# Tuning a minibinder against a bacterial dehydrogenase

The starting design was a 63-residue, three-helix minibinder against a bacterial dehydrogenase. All structures and binding effects described here were predicted by computation, not measured.

Target sequence: MTVSPFARALDTALDRSVVPGFSKIGYAVRRRLPTWPADPAIGALAGRHVAVTGATSGLGTATARQLSDLGAHVHLIVRNTDKAADIAAELRGASTTWKCDIGDLDSVRDCAARILADGPPLDGLVHNAGAMPPERAESPQGHELSMSIHVLGPVLLTELLRPAMKGRDARVVFVTSGGMYTQKLPVDDPDYTHGEYSGSTAYARSKRTQVELLPILTTRWARDGISVYAMHPGWAATPGVTDSLPAFDKVMGPVLRNVDTGADTTTWLIASQPRPRGGGLWMDRRERPTSFLPRTRPTSDERRRIWEWAAQAVDLTP

Starting binder: DYNLPEINDEEEELILKLVDEFMKSKEGVTFKNAEKIYNRAKKEGASEKVLFYFTFFYILMQY

Folding the sequences together gives this model.
């Protein structure tokens, strides 16, 4: 019967401000408000080609399905082609599968070359692939694995696919995380070579980096008519929350376990007309602040420095 | 869209320290571990604003 002080604080935070906005409850309320942005038109992606990395994960699968339901030909960029075949069989529209390990820059180059040679032009690219290694691991190129999967691979893949996206009003979406808010941009140690490694910290640092590169990537890729976005799925259901908060689970469990709600903003960014403003972080179809604490807000010089590192790591001119 | 308390520099530093401890805990980013850190910080005199932000960041990490 006695509720811990932390459980009470969590309940208070849910009642007063931000947490309802991140939950399915916040999504459900907002979508019924007159300020909720319009849904994409039925068939909005007919004749369009959209690639999704990490399409075999729950959120990636939901994204692929929603894009397919809007008429897109979905390109599943995956490590495990057998899993992708099962997903492809359930899509309403056409799909193509491309084998790629996003964490391996050589695999990314090979995949991009095959898409340019044998694939269609692309109207969208969703960087959904993700991992959270519990112990520090390196990519084949020697980069910290979270940073490679979430930043280096995606940046390289997008760059190499620019010829396929040129002149198409193409849209690139980085799927980030609410955890990014906890981290400073790791300008002095992007590969996490110093200090105590934590998989959660490495993951969150890489997600912060995705968001903070947006101003630079937007300018760079605008030359080909490409719009760039980040989004986080809000408080999409995860098993970890329900296991840790039994009383909370009874009330919030149904609102936390819907990957379709988590994929909504990505699908909307790809398909919506008029085109949403690029260069920002989105959640529940609205642009959101990128920092809640001043110390987590990087300077322009810090963004430039980490971009120079990323560009060098993937053999791009900054 | 977010009604967050205004904090001073000392409070901000403590919030980030507590989050860093939480993220690096070998027990993981669990409710039980968050509860231990929260209760210790409260016992040590952390302001209600610090405790609110720590709770808020715990929530944000639940993706």
């Amino acid at each position: 019967m006695t509720v811990s002080p932390f459980a009470r604080a969590l309940d208070t935070a849910l009642d007063r401000s931000v947490v309802p906005g991140f939950s399915k409850i916040g999504y459900a309320v907002r979508r019924r408000l007159p300020t909720w942005p319009a849904d994409p038109a039925i068939g909005a992606l007919a004749g369009r080609h959209v690639a999704v990395t990490g399409a075999t994960s729950g959120l990636g699968t939901a994204t692929a399905r929603q894009l397919s339901d809007l008429g897109a030909h979905v390109h599943l960029i995956v490590r495990n082609t057998d899993k992708a075949a099962d997903i492809a069989a359930e899509l309403r529209g056409a799909s193509t599968t491309w084998k790629c390990d996003i964490g391996d820059l050589d695999s990314v180059r090979d995949c991009a070359a095959r898409i340019l040679a044998d694939g269609p032009p692309l109207d969208g690219l969703v960087h959904n692939a993700g991992a959270m290694p519990p112990e520090r691991a390196e990519s084949p190129q020697g980069h910290e694995l979270s940073m490679s999967i979430h930043v280096l691979g995606p940046v390289l893949l997008t760059e190499l696919l620019r010829p396929a996206m040129k002149g198409r009003d193409a849209r690139v979406v980085f799927v980030t995380s609410g955890g990014m808010y906890t981290q400073k941009l790791p300008v002095d140690d992007p590969d996490y070579t110093h200090g105590e490694y934590s998989g959660s910290t490495a993951y969150a640092r890489s997600k912060r980096t995705q968001v903070e590169l947006l101003p630079i990537l937007t300018t760079r890729w605008a030359r080909d008519g490409i719009s760039v976005y980040a989004m986080h799925p809000g408080w999409a259901a995860t098993p970890g929350v329900t296991d840790s908060l039994p009383a909370f689970d009874k009330v919030m469990g149904p609102v936390l376990r819907n990957v379709d709600t988590g994929a909504d903003t990505t699908t909307w960014l790809i398909a919506s007309q008029p085109r949403p403003r690029g260069g920002g972080l989105w959640m529940d179809r609205r642009e959101r602040p990128t920092s809640f604490l001043p110390r987590t807000r990087p300077t322009s010089d810090e963004r430039r420095r980490i971009w120079e590192w990323a560009a060098q790591a993937v053999d791009l001119t900054p | 869209d977010y009604n967050l308390p205004e904090i001073n520099d000392e409070e901000e530093e403590l919030i980030l320290k507590l989050v860093d401890e939480f993220m690096k805990s070998k027990e993981g980013v669990t409710f039980k571990n968050a509860e231990k850190i929260y209760n210790r910080a409260k016992k040590e005199g952390a302001s209600e604003k610090v405790l609110f932000y720590f709770t808020f960041f715990y929530i944000l990490m639940q993706y």

The binder's first helix ran past target Leu293 to Arg295 and on toward Glu196 and Ser198. Its second helix covered target Phe6, while the third lay against target Leu10, Tyr181, Trp235 and Phe292.

## Trial 1: p.Glu12Phe and p.Glu13Lys

Binder Glu12 lay along target Leu293 to Arg295, hydrogen bonding to the Arg295 backbone, and binder Glu13 also touched that arginine. Carrying both mutations, the binder was predicted to bind far worse than the starting design. It could not be placed reliably. Removing acids and adding a lysine beside an arginine may have been unfavorable.

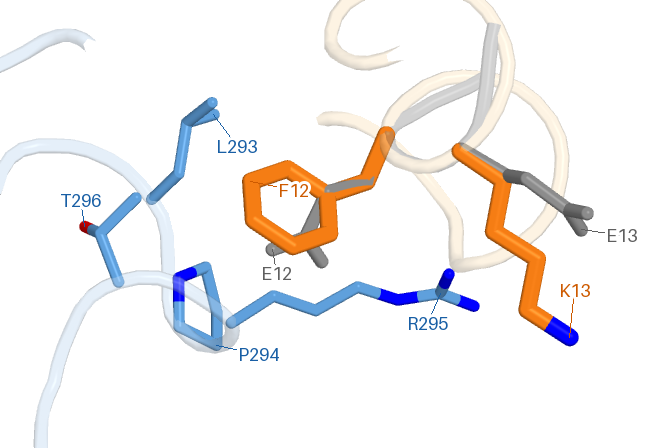
p.Glu12Phe and p.Glu13Lys, overlaid on the earlier pose near target Leu293 to Thr296, with old side chains gray, new ones orange and target residues blue. Each close-up shows one of several predicted models, with close polar atoms joined by dashes; the text goes by what most predictions agree on, which may be fewer bonds.

## Trial 2: p.Lys24His and p.Phe57Leu

Binder Lys24 rested against target Glu196 and Ser198, and binder Phe57 against target Tyr181, Thr182 and Leu293. Predicted binding under these mutations was improved, making this the current lead. His24 added a hydrogen bond to the target's Glu196 backbone, while the smaller Leu57 let go of Leu293. The new bond may have helped, though neither mutation was tested alone.

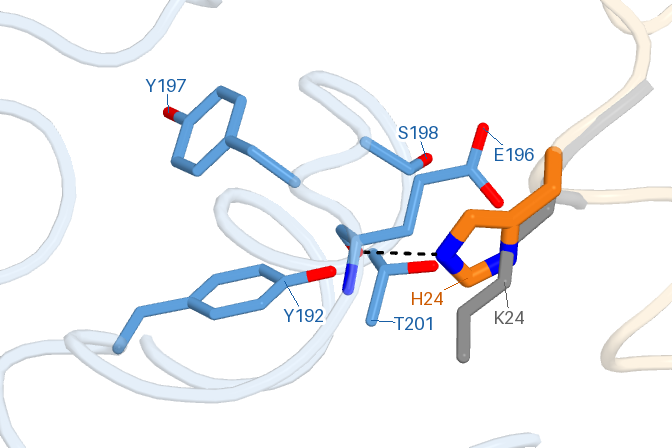
p.Lys24His beside target Tyr192, Glu196 and Ser198.

## Trial 3: p.Tyr2Met and p.His24Val

Binder Tyr2, in the opening loop, touched target Phe22, Pro289 and Phe292, and binder His24 bonded to the target's Glu196 backbone. For this pair, the predicted binding verdict was strongly unfavorable. Met2 traded target Pro289 for Val18, and Val24 only grazed the surface. Valine's side chain cannot hydrogen bond, which plausibly contributed.

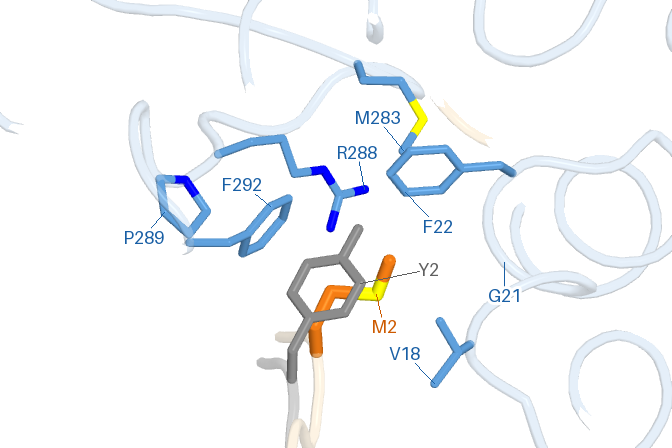
p.Tyr2Met among target Val18, Phe22, Pro289 and Phe292.

## Trial 4: p.Tyr53Ser and p.Thr55Trp

In helix 3, binder Tyr53 leaned on target Leu293, and binder Thr55 nestled against target Phe6, Ala9 and Leu10. The variant was predicted to be highly detrimental to binding. The binder shifted, and neither new residue held a consistent contact. Tryptophan may have been too bulky for threonine's place, and serine too short to replace tyrosine.

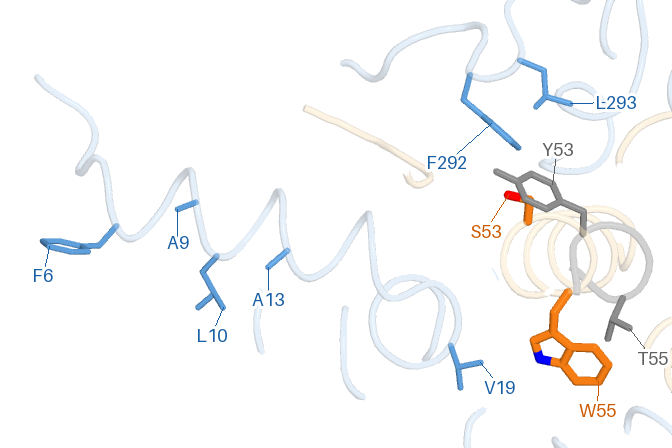
p.Thr55Trp and p.Tyr53Ser with target Phe6, Ala9, Leu10 and Leu293.

## Trial 5: p.Leu16Gln and p.His24Arg

Binder Leu16 contacted target Leu293 and Arg295, and binder His24 sat against target Glu196 and Ser198. With these mutations, the binder was expected to bind worse than the current lead. Gln16 gave up leucine's contacts for a hydrogen bond to the target's Thr182 backbone. Arg24 lost histidine's bond and came near target Arg205, suggesting charge repulsion.

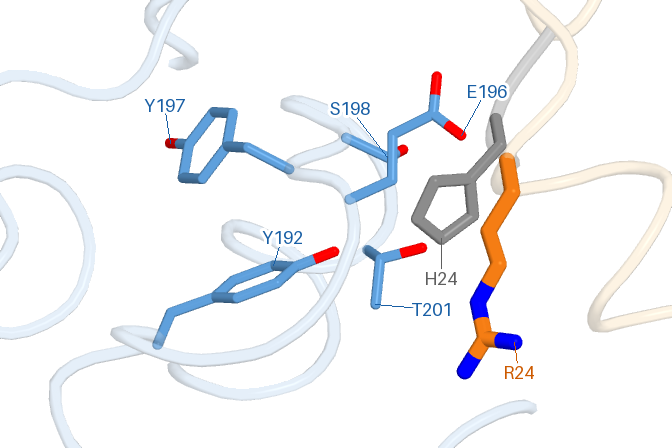
p.His24Arg near target Tyr192, Glu196 and Ser198.

## Trial 6: p.Phe31Glu and p.Leu60Ile

Binder Phe31, in helix 2, touched target Phe6, Leu10 and Ser244, while binder Leu60, in helix 3, met target Tyr181 and Phe292. Modelled binding under this pair was impaired. Glu31 bonded to the target's Gly240 backbone but left Leu10 and approached the like-charged Asp243. Ile60 kept leucine's partners and added target Phe22, so the acid on a greasy patch seemed the likelier cause.

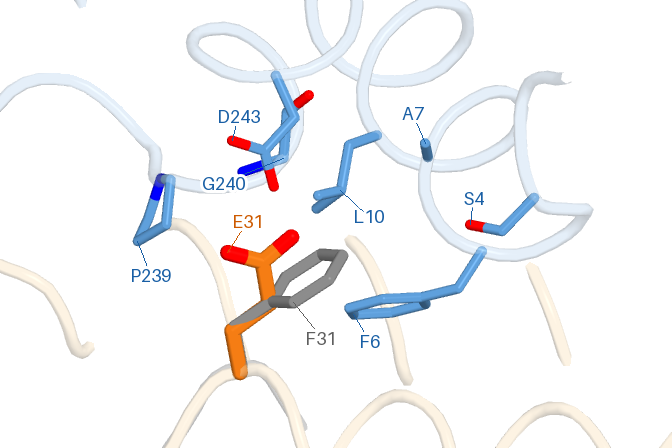
p.Phe31Glu among target Phe6, Leu10, Gly240 and Asp243.

## Trial 7: p.Phe31Tyr and p.Leu60Phe

Binder Phe31 again started against target Phe6, Leu10 and Ser244, and binder Leu60 against target Tyr181 and Phe292. Here the computed binding verdict was neutral, and the current lead stayed. Tyr31 kept the ring's contacts and hydrogen bonded to target Ser4. Phe60 reached target Gly178 and His232 and bonded backbone to backbone with Gly179. Binder Asp1, however, lost its salt bridges to target Arg286 and Arg288, perhaps offsetting the gains.

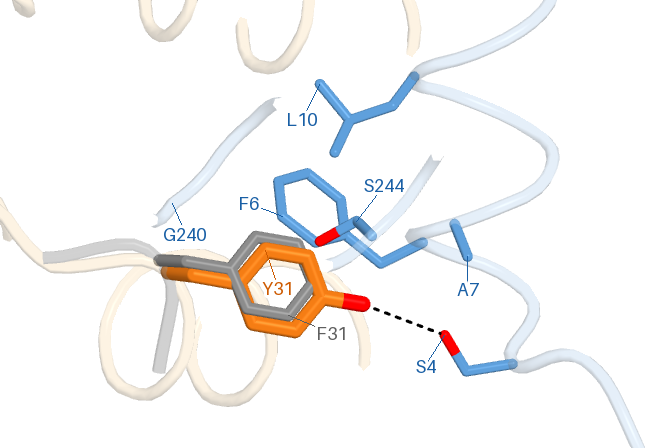
p.Phe31Tyr beside target Ser4, Phe6, Leu10 and Ser244.

## Trial 8: p.Phe31Tyr and p.Leu60Gln

The same binder residues were replaced, Phe31 on the target's Phe6 patch and Leu60 beside target Tyr181 and Phe292. The variant was predicted to be beneficial for binding and became the current lead. Tyr31 again bonded to target Ser4 and now touched Leu245. Gln60 added target Phe22, Gly178 and the backbone bond to Gly179.

Only position 60 differed from trial 7, so glutamine outperformed phenylalanine there. Both made the backbone bond, so glutamine's slimmer, polar side chain may have been the advantage.

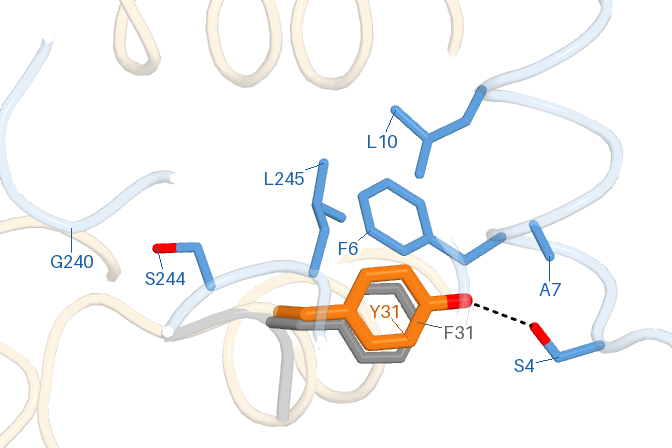
p.Phe31Tyr with target Ser4, Phe6, Ser244 and Leu245.

## Trial 9: p.Val29Ser and p.Gln60Trp

Binder Val29, in a loop, brushed target Ser200 and Ser244, while binder Gln60 sat among target Phe22, Gly178, Tyr181 and Phe292. Carrying both changes, the binder was predicted to bind far worse than the current lead. Ser29 made no lasting contact. Trp60 additionally reached target His232 and Trp235, but binder Gln62 lost Trp235 and binder Tyr31 lost its bond to Ser4. The large ring may have displaced its neighbors.

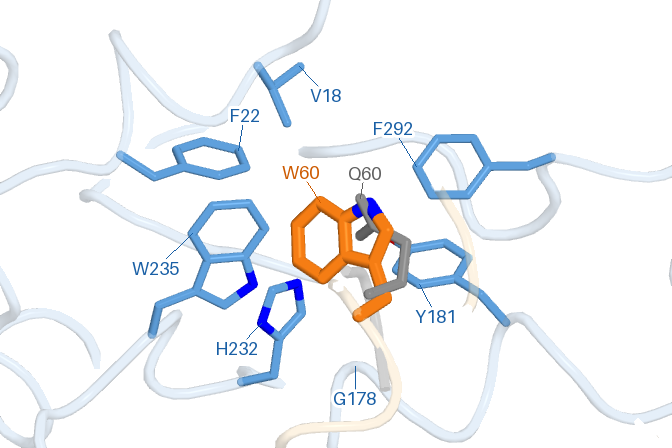
p.Gln60Trp among target Phe22, Tyr181, His232, Trp235 and Phe292.

## Trial 10: p.Glu13Tyr and p.Ile15Leu

In helix 1, binder Glu13 skimmed target Arg295, and binder Ile15 touched target Leu293. Predicted binding under these mutations was severely impaired. Both replacements kept the same partners, although binder Gln60 lost target Phe292. The contacts did not explain so large a drop.

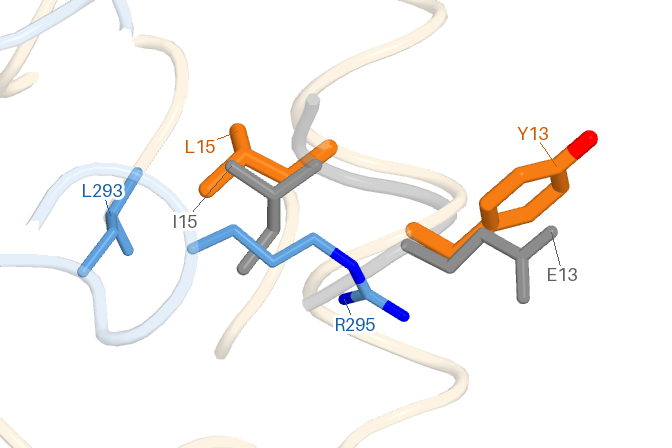
p.Ile15Leu and p.Glu13Tyr beside target Leu293 and Arg295.

## Trial 11: p.Glu12Phe and p.Tyr58Thr

Binder Glu12 bonded to the target's Arg295 backbone, and binder Tyr58, in helix 3, covered target Phe6 and Leu10. The modelled binding verdict on this pair was strongly unfavorable. No trustworthy arrangement of the complex emerged. The echo of trial 1 cast suspicion on p.Glu12Phe, though losing the ring at 58 could also have mattered.

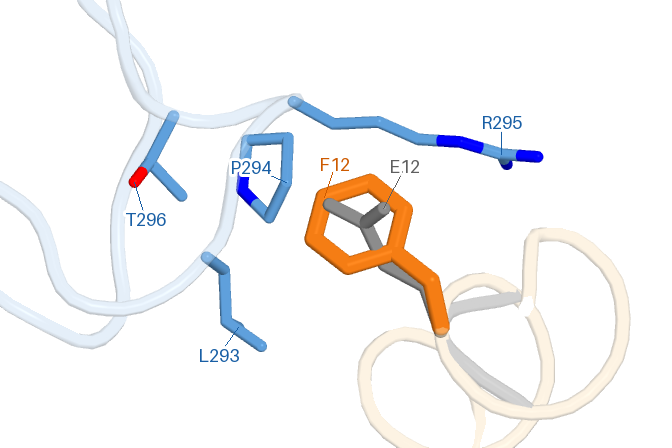
p.Glu12Phe, overlaid on the earlier pose near target Leu293 to Thr296.

## Trial 12: p.Tyr2Phe and p.Leu14Glu

Binder Tyr2 lay against target Phe22, Pro289 and Phe292, whereas binder Leu14, in helix 1, had no regular partner on the target. The variant was predicted to be detrimental to binding. Phe2 exchanged target Pro289 for Val18, as methionine had, and Glu14 stayed off the interface. Tyrosine's hydroxyl may have helped position the loop, or the acid may have unsettled the binder itself.

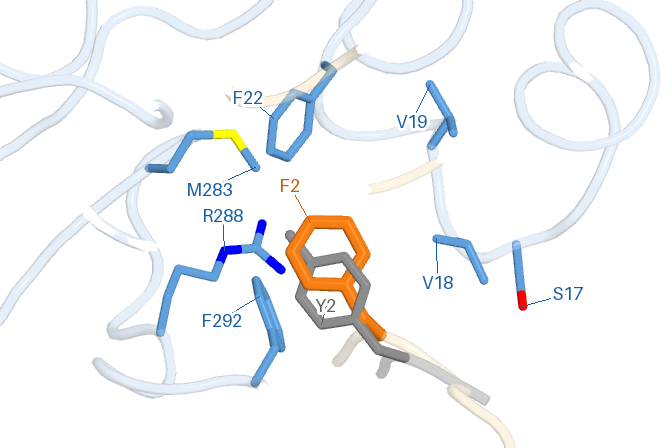
p.Tyr2Phe among target Val18, Phe22, Arg288 and Phe292.

## Trial 13: p.Pro5Val and p.Glu12Lys

Binder Pro5, in the opening loop, lightly touched target Arg16, and binder Glu12 lay along target Leu293 to Arg295. With this pair, the binder was expected to bind far worse than the current lead. Its position on the target became uncertain. Reversing the charge beside Arg295 was a plausible cause, although removing proline could also have loosened the loop.

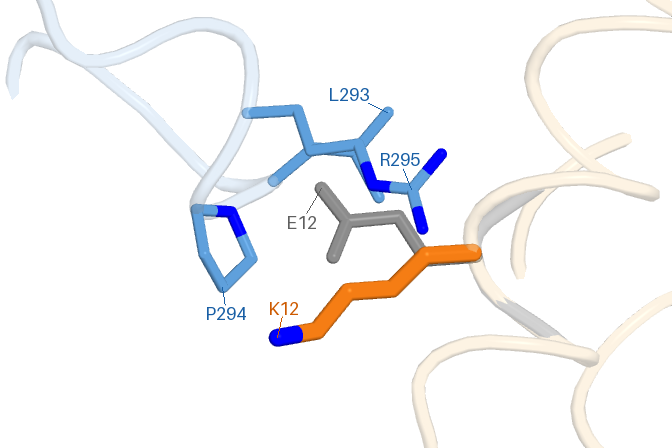
p.Glu12Lys, overlaid on the earlier pose near target Leu293, Pro294 and Arg295.

## Trial 14: p.Glu12Leu and p.Glu35His

Binder Glu12 held the target's Arg295 backbone, while binder Glu35, in helix 2, hydrogen bonded to target Ser4 and touched Phe6. Computed binding under these mutations was greatly impaired. Again the binder had no dependable placement. Aromatic, basic and aliphatic replacements for Glu12 had all ended this way, each alongside another mutation, suggesting that its acid group anchored helix 1.

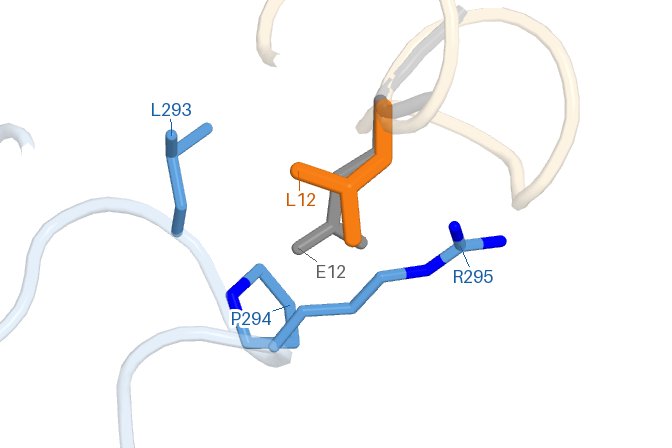
p.Glu12Leu, overlaid on the earlier pose near target Leu293, Pro294 and Arg295.

## Trial 15: p.Tyr58Phe and p.Tyr63Ser

Binder Tyr58 rested on target Phe6 and Leu10, and the binder's terminal Tyr63 touched target Thr238. For this pair, the predicted binding verdict was favorable, and it became the current lead. Phe58 extended its hydrophobic contacts to target Phe248. Ser63 settled against target Pro233 and Gly234, hydrogen bonding to His232, to the Gly178 backbone and, through its own backbone, to Ser177. Binder Gln60 lost its bond to target Gly179. Serine probably fitted where tyrosine could not, though either mutation could have supplied the gain.

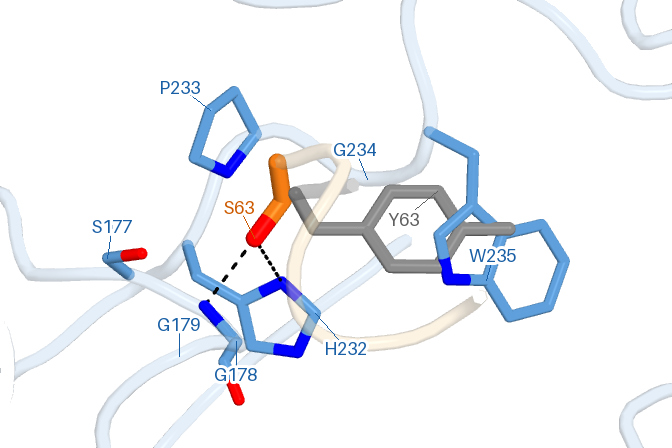
p.Tyr63Ser among target Ser177, Gly178, His232, Pro233 and Gly234.

## Trial 16: p.His24Ile and p.Tyr38Arg

Binder His24 now hydrogen bonded to target Tyr192 as well as the Glu196 backbone, and binder Tyr38, in helix 2, covered target Pro5, Phe6 and Ala9. The variant was predicted to be highly detrimental to binding. Ile24 retained only target Ser198, and Arg38 lost Pro5. Losing histidine's bonds, as with valine, and putting a charge on a nonpolar surface may both have hurt.

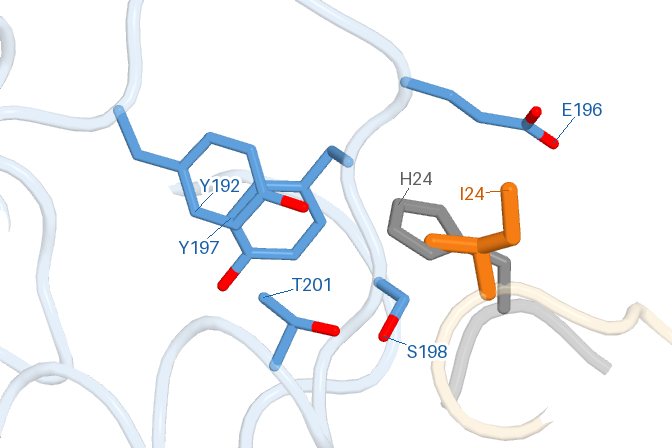
p.His24Ile near target Tyr192, Glu196 and Ser198.

## Trial 17: p.Phe56Met and p.Gln62Met

In helix 3, binder Phe56 met target Phe292, and binder Gln62 bonded backbone to backbone with target Ala236. Carrying both methionines, the binder was predicted to bind far worse than the current lead. Met56 kept target Phe292 and added Val18, while Met62 touched Val241 but lost the Ala236 bond. Giving up that bond and an aromatic pairing may have outweighed the new contacts.

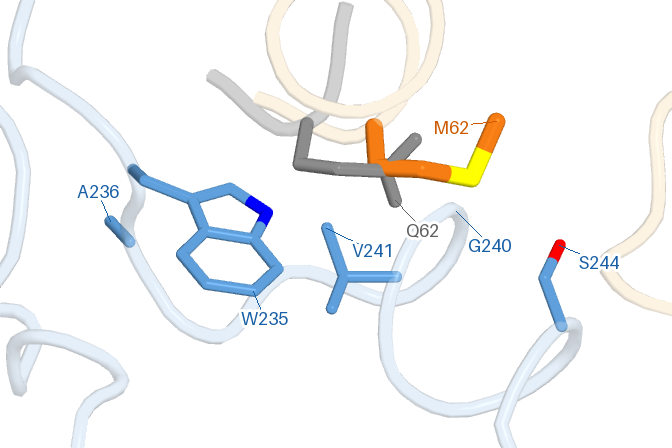
p.Gln62Met near target Trp235, Ala236 and Val241.

## What this target wants from a binder

The best design came from trial 15 and carried p.Lys24His, p.Phe31Tyr, p.Phe57Leu, p.Tyr58Phe, p.Leu60Gln and p.Tyr63Ser. It was predicted to bind far better than the starting design, with a confidently modelled interface.

Final binder: DYNLPEINDEEEELILKLVDEFMHSKEGVTYKNAEKIYNRAKKEGASEKVLFYFTFLFIQMQS

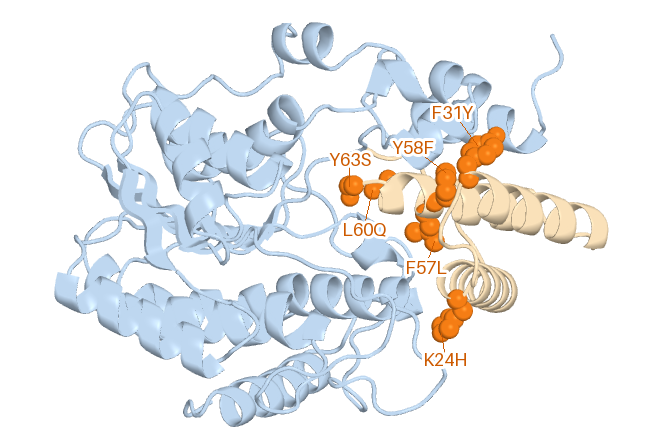
The final complex, with the target pale blue, the binder pale orange and side chains that differ from the start as orange spheres.

The predictions favor aromatic rings at binder positions 31, 38 and 58 around target Phe6, with a compact threonine at 55. On the target's stretch from Pro289 to Leu293, they favor keeping binder Tyr2, Leu16, Tyr53 and Phe56, with leucine accommodated at 57.

They also favor well-placed polar groups: binder Glu12 at the target's Arg295 backbone, His24 by target Tyr192 and Glu196, Gln60 near target Gly178, and a small Ser63 beside target His232. Binder Gln62 appears worth keeping too.

The changes they disfavor are replacing binder Glu12, putting tryptophan at 55 or 60, using aliphatic side chains at 24, and placing like charges near target Arg205 or Asp243. Because mutations came in pairs, most of these preferences remain inferences, and extra contacts alone did not ensure better predicted binding.